Biochemist: What is the target, and where does the antibody sit?

Structural biologist: It is a HicB family antitoxin from a type II toxin-antitoxin system. The site spans a glutamate-rich helical face and neighbouring strands bearing tryptophans. Every complex and binding outcome here is computed, not measured.

Biochemist: The target sequence is: MKNEYTAVVKQEDDWWVGWIEEVPGVNCQEKTYEELKETLKITLKEALEFNRQDALTAAGSGYKEEKIAI

The starting Fv, numbered sequentially along each chain, is: VH: QVQLVQSGAEVKKPGASVKVSCKASGYLFTIGYMHWVRQAPGQGLEWMGYIVIWFDHKKYAQNFQDRVTMTRDTSISTAYMELSRLRSDDTAVYYCARAGGFGTYGRLLDYWGQGTTVTVSS VL: DIVMSQSPSSLSASVGDRVTITCKSSQSLYIKAFGKNFLAWYQQKPGKSPKLLIYWASTRESGVPDRFSGSGSGTDFTLTISSLQPEDFATYYCQQFLHPPTFGQGTKLEIK

Modelled complex:
Amino acid sequence: MKNEYTAVVKQEDDWWVGWIEEVPGVNCQEKTYEELKETLKITLKEALEFNRQDALTAAGSGYKEEKIAI
Amino acid sequence: QVQLVQSGAEVKKPGASVKVSCKASGYLFTIGYMHWVRQAPGQGLEWMGYIVIWFDHKKYAQNFQDRVTMTRDTSISTAYMELSRLRSDDTAVYYCARAGGFGTYGRLLDYWGQGTTVTVSS
Amino acid sequence: DIVMSQSPSSLSASVGDRVTITCKSSQSLYIKAFGKNFLAWYQQKPGKSPKLLIYWASTRESGVPDRFSGSGSGTDFTLTISSLQPEDFATYYCQQFLHPPTFGQGTKLEIK
Repeated sequence: MKNEYTAVVKQEDDWWVGWIEEVPGVNCQEKTYEELKETLKITLKEALEFNRQDALTAAGSGYKEEKIAI
Repeated sequence: QVQLVQSGAEVKKPGASVKVSCKASGYLFTIGYMHWVRQAPGQGLEWMGYIVIWFDHKKYAQNFQDRVTMTRDTSISTAYMELSRLRSDDTAVYYCARAGGFGTYGRLLDYWGQGTTVTVSS
Repeated sequence: DIVMSQSPSSLSASVGDRVTITCKSSQSLYIKAFGKNFLAWYQQKPGKSPKLLIYWASTRESGVPDRFSGSGSGTDFTLTISSLQPEDFATYYCQQFLHPPTFGQGTKLEIK
């Protein structure tokens, strides 16, 4: 469904900082903009999979996963 | 509980290579970073690099760039660090250490292995 | 490339003493966008691996006694142990985690 996310990026002194608007807690900093973009992608995917695993652990057994369109 | 268990001590000659393993348990190994840090006898801590487990993406400290290789095997929850062309000043305890979380926590080292002593002598 | 400098290199103290260890970074570790200082403190006992004590300059890791406190911002940071216990004699390291990790050279705390 959603294949793109929105990053807020800014330069603060010698650092590039950013976060993902749609996923709280995906916050990153790097020395260059290109490094920041790569780290945001990595961190976003890790956070999404962690949240998925956490939700499935909480459900235990007998659950079903379904896509919900918005 | 998070646990990192490293392979046993190694004795090597100059010019050889060493590969240290770090087996993880108690957390989702496939997600996150594993760092490697060494400590020469009587010295402080020296960061060597990290591997992003999910993507097999690596970043090495400049001093080790041409001699270190970091890998992992997700099927057995194990990270590896290989150091080649050993010299006597590579004698140290080598630690694996887990990142404390994502993003801003990615370089915070919250759990450490017990260490692997590598001795390089002629 | 961020250089971390600790002071002192070593000190001797008695059980019950208050001790202070300082750490200075070659660049500011404060990121205004996050409101955080990217500074951690570790304890290492002889023959053992380092143990995380404090992160974000002042946040205690779970299970760390409240006699350990961290303070400071920007480039100047302090670890304080308010009343030394026998198990606190160890080497302490500061570490920045804003850039790829660098550590202070360590402060050895010895029993007097």

Binder residues carry VH or VL. Which way does binding move with VH Trp54 to Met?

Structural biologist: Downward, by prediction. In CDR-H2, the tryptophan lies against target Lys45 and Glu49. The variant cannot be placed reliably, so contacts offer no explanation. The starting design remains the baseline.

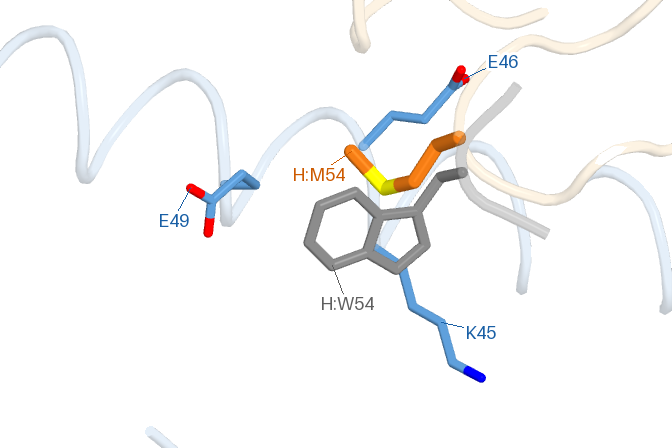
VH Trp54 to Met, with the old side chain gray, the new one orange and target Lys45, Glu46 and Glu49 blue. In every panel, a dashed line is a polar contact in that particular model; the text counts only contacts that most of the models share.

Biochemist: Would VL His99 to Ala be a gain or a loss?

Structural biologist: A large predicted gain, making this the baseline. The CDR-L3 histidine touches target Trp15 and Lys31, while alanine keeps only Trp15. The smaller side chain may relieve crowding or an awkward polar contact beside the lysine.

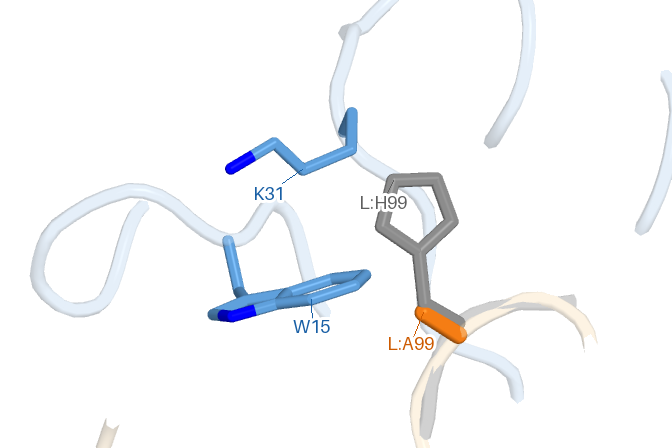
VL His99 to Ala beside target Trp15 and Lys31.

Biochemist: Verdict on VH Phe55 to Tyr with VL Pro100 to Gln?

Structural biologist: Strongly detrimental in the model. VH Tyr55 keeps target Ile42 but loses Lys45, and VL position 100 has no stable target contact either way. Despite new contacts elsewhere, VH Trp54 loses target Glu46 and Glu49, and VH Thr104 loses its backbone hydrogen bond to target Asn27. Removing proline might loosen CDR-L3, but this round cannot separate the mutations.

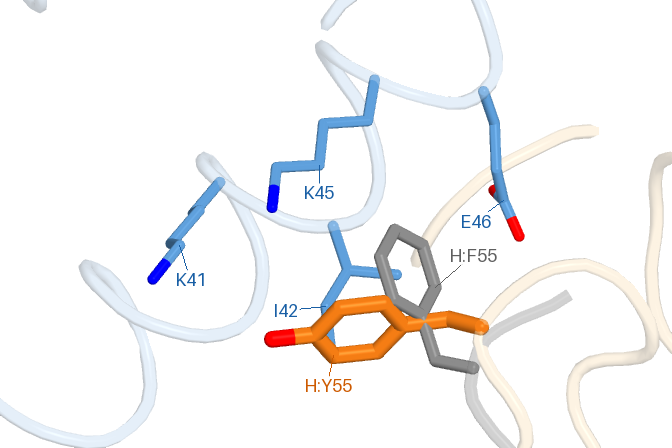
VH Phe55 to Tyr near target Ile42 and Lys45.

Biochemist: I wonder whether VH Gly103 to Ser with VH Thr104 to Gln makes a weaker or stronger binder.

Structural biologist: A much weaker one, as modelled. Where glycine only grazes the target, serine hydrogen-bonds to the backbone of target Gly25 and Asn27. Glutamine still touches Asn27 but lacks threonine's backbone-to-backbone bond. The pair may distort CDR-H3 more than the new bonds repay.

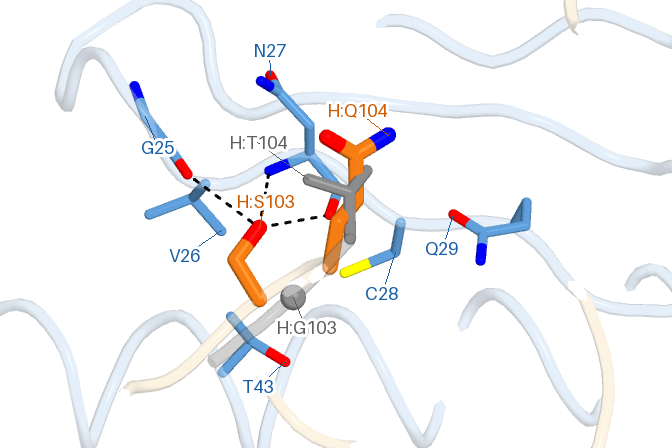
VH Gly103 to Ser and Thr104 to Gln near target Gly25 and Asn27.

Biochemist: Is VL Ala33 to Val with VL Ala99 to His predicted to strengthen or weaken binding?

Structural biologist: Predicted to weaken it greatly. The CDR-L1 valine keeps the backbone bond to target Glu12 and adds contact with Trp19, while histidine again meets target Lys31. Undoing the earlier gain probably contributes, though valine's own effect is unknown.

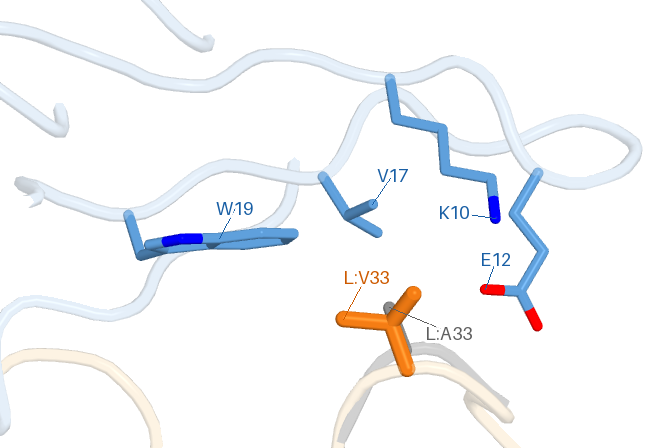
VL Ala33 to Val near target Glu12, Val17 and Trp19.

Biochemist: If VH Trp54 to Met were adopted on the present baseline, would it be worth keeping?

Structural biologist: No, predicted binding declines. Methionine meets target Lys45, Glu46 and Glu49, just as tryptophan does here, and VH Lys59 gains a salt bridge to target Glu35. Those contacts don't explain the decline.

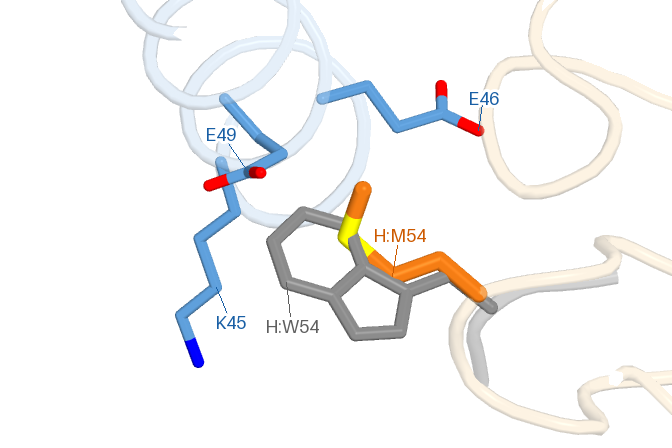
VH Trp54 to Met beside target Lys45, Glu46 and Glu49.

Biochemist: Which direction does binding move with VH Val52 to Ser and VL Phe38 to Asp?

Structural biologist: Sharply downward, by prediction. The valine brushes target Ile42 and Glu46, and the phenylalanine rests on target Gln29. Replacing both with small polar groups could cost packing, but without a dependable model of the variant that is conjecture.

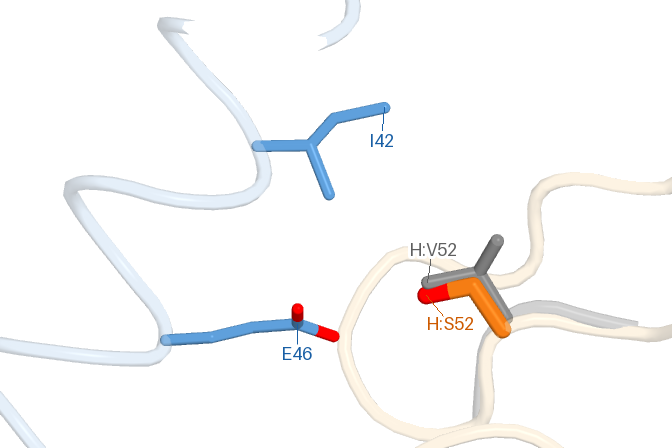
VH Val52 to Ser near target Ile42 and Glu46, with the variant overlaid on the earlier design's pose.

Biochemist: Would VH Phe102 to Glu be a gain or a loss?

Structural biologist: A large predicted loss. This CDR-H3 ring lies against target Glu46, Ala47 and Phe50, whereas glutamate retains only Phe50. The backbone bond between VH Thr104 and target Asn27 also goes. A carboxylate probably suits neither the nonpolar patch nor its acidic neighbour.

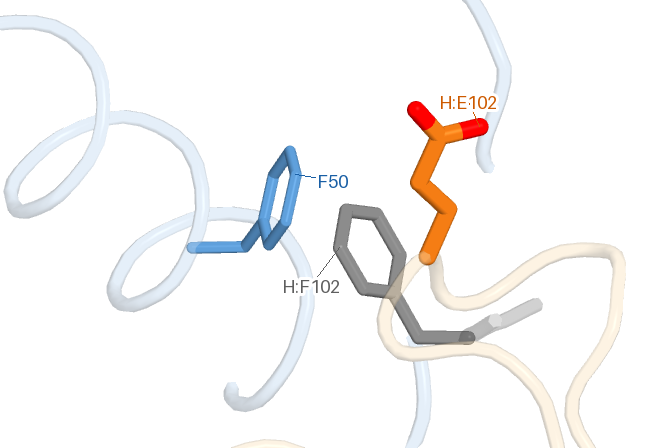
VH Phe102 to Glu beside target Phe50, with the old binder overlaid on the new pose.

Biochemist: Verdict on VH Leu28 to Thr?

Structural biologist: Beneficial in the model, and it joins the baseline. In CDR-H1, leucine simply leans on target Gln53, while threonine hydrogen-bonds to it. A hydroxyl seems a better partner for that amide.

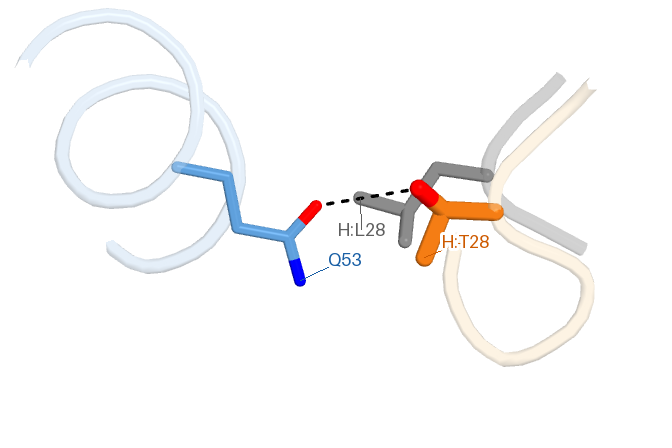
VH Leu28 to Thr beside target Gln53.

Biochemist: Can you tell me whether VH His57 to Lys with VH Phe102 to Gln gives a weaker or stronger binder?

Structural biologist: A weaker one, as computed. Histidine hardly reaches target Glu38, and lysine forms a salt bridge with it. But glutamine keeps only target Glu46, giving up the ring's contacts with Thr43, Ala47 and Phe50. Given the glutamate result, lost aromatic packing plausibly outweighs the bridge.

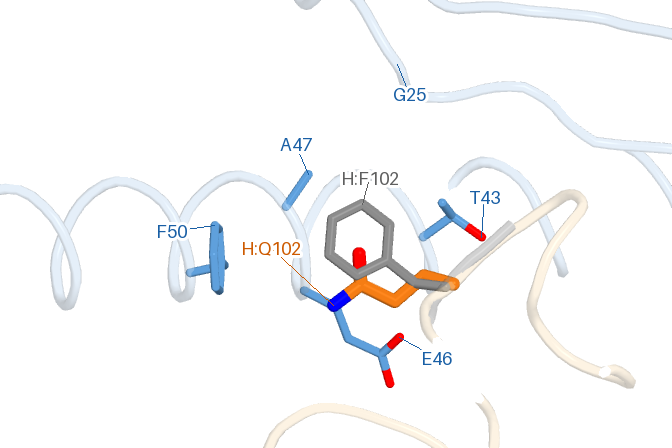
VH Phe102 to Gln near target Thr43, Glu46, Ala47 and Phe50.

Biochemist: Is VH Tyr33 to Thr with VH Gly103 to Arg expected to strengthen or weaken binding?

Structural biologist: Expected to weaken it. Both positions make only glancing contact, before and after. Some packing appears elsewhere, but VH Ile31 loses target Phe50, VH Trp54 loses target Glu49, and VH Thr104 loses its backbone bond to target Asn27. Arginine may strain the loop, though either mutation could be responsible.

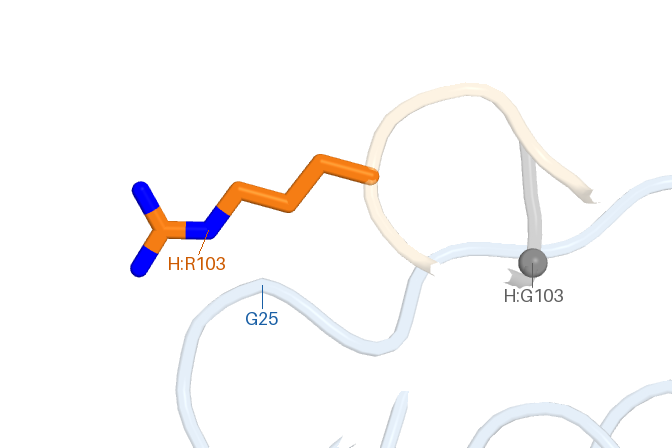
VH Gly103 to Arg near target Gly25, with the old binder overlaid on the new pose.

Biochemist: If VH Trp54 to Met and VH Gly106 to Ile were adopted together, would they be worth keeping?

Structural biologist: Yes, predicted binding improves, and both enter the baseline. Methionine keeps target Lys45 and Glu49 and adds Glu46. Isoleucine skims target Glu30 and Thr39, where glycine has no lasting contact. VH Tyr33 also settles against target Ile42, and VL Ala33 against target Val17. Methionine alone loses on earlier baselines, so isoleucine or the combination may improve the fit, but no round isolates isoleucine.

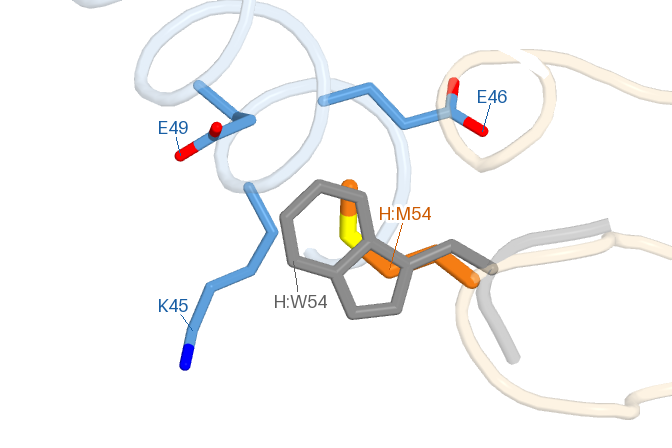
VH Trp54 to Met near target Lys45, Glu46 and Glu49.

Biochemist: Which way does binding move with VH Phe55 to Met?

Structural biologist: Predicted binding stays about flat, so the baseline stands. Both side chains rest on target Ile42 and Lys45, and VH His57 picks up contact with that isoleucine. A flexible nonpolar chain apparently substitutes for the ring.

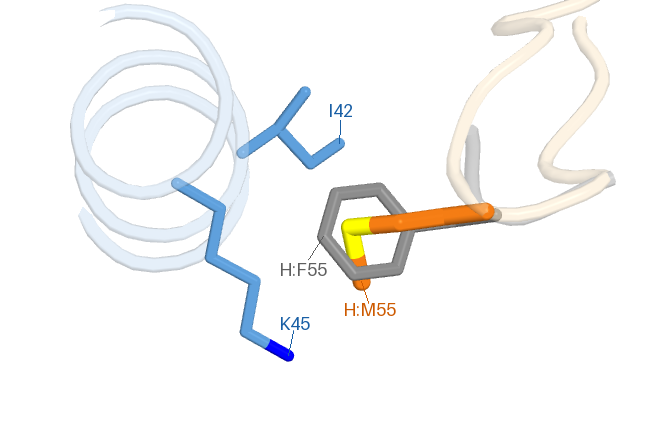
VH Phe55 to Met beside target Ile42 and Lys45.

Biochemist: Would VH Gly32 to Glu be a gain or a loss?

Structural biologist: A predicted loss. The CDR-H1 glycine hydrogen-bonds through its backbone to target Glu46. Glutamate holds no persistent contact, although VH Tyr33 now touches that target residue. Added bulk or repulsion between the acids could break the bond.

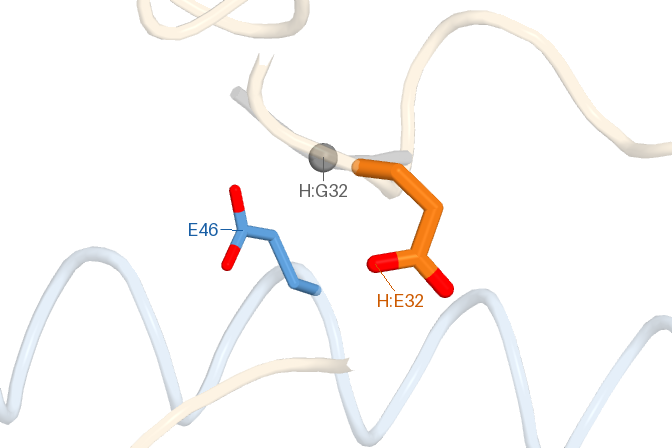
VH Gly32 to Glu near target Glu46.

Biochemist: Verdict on VH Phe55 to Tyr alone?

Structural biologist: Neutral in the model, leaving the baseline unchanged. Tyrosine keeps target Ile42 and Lys45, so its hydroxyl seems tolerated. That casts suspicion on VL Pro100 to Gln in the earlier pair, although the baseline differs.

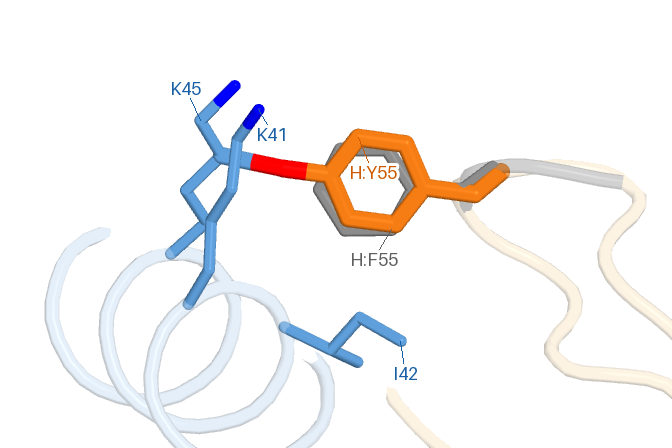
VH Phe55 to Tyr near target Lys41, Ile42 and Lys45.

Biochemist: Which design ranks highest overall?

Structural biologist: The one combining VH Leu28 to Thr, VH Trp54 to Met, VH Gly106 to Ile and VL His99 to Ala. Its predicted binding is far better than the starting design's, and its interface is modelled with confidence.

Its sequence is: VH: QVQLVQSGAEVKKPGASVKVSCKASGYTFTIGYMHWVRQAPGQGLEWMGYIVIMFDHKKYAQNFQDRVTMTRDTSISTAYMELSRLRSDDTAVYYCARAGGFGTYIRLLDYWGQGTTVTVSS VL: DIVMSQSPSSLSASVGDRVTITCKSSQSLYIKAFGKNFLAWYQQKPGKSPKLLIYWASTRESGVPDRFSGSGSGTDFTLTISSLQPEDFATYYCQQFLAPPTFGQGTKLEIK

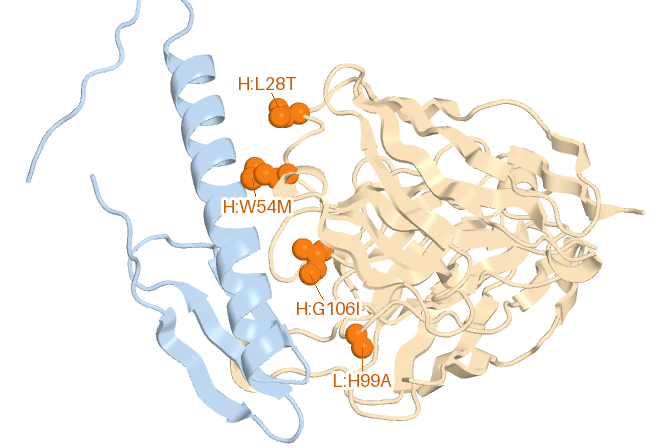
The final complex, with the target pale blue, the binder pale orange and side chains that differ from the start as orange spheres.

Biochemist: So what does this target want from a binder?

Structural biologist: On the helical face, the predictions favor aromatic VH Phe102 against target Ala47 and Phe50, a small hydrogen-bonding side chain at VH 28 for target Gln53, and VH Gly32 beside target Glu46. VH 55 accepts Phe, Tyr or Met over target Ile42, while VH Met54 comes out ahead only alongside VH Ile106.

On the strands, they favor small VL Ala99 beside target Trp15. The best model also retains nonpolar VL Phe34 on target Val17 and Trp19, VL Leu98 on target Trp15 and Gln29, and a salt bridge from VH Arg107 to target Glu30, though no round varies these.

They argue against acids at VH 32 and 102, histidine at VL 99, and mutations that disturb the backbone bond from VH Thr104 to target Asn27, whose loss repeatedly accompanies weaker predicted binding.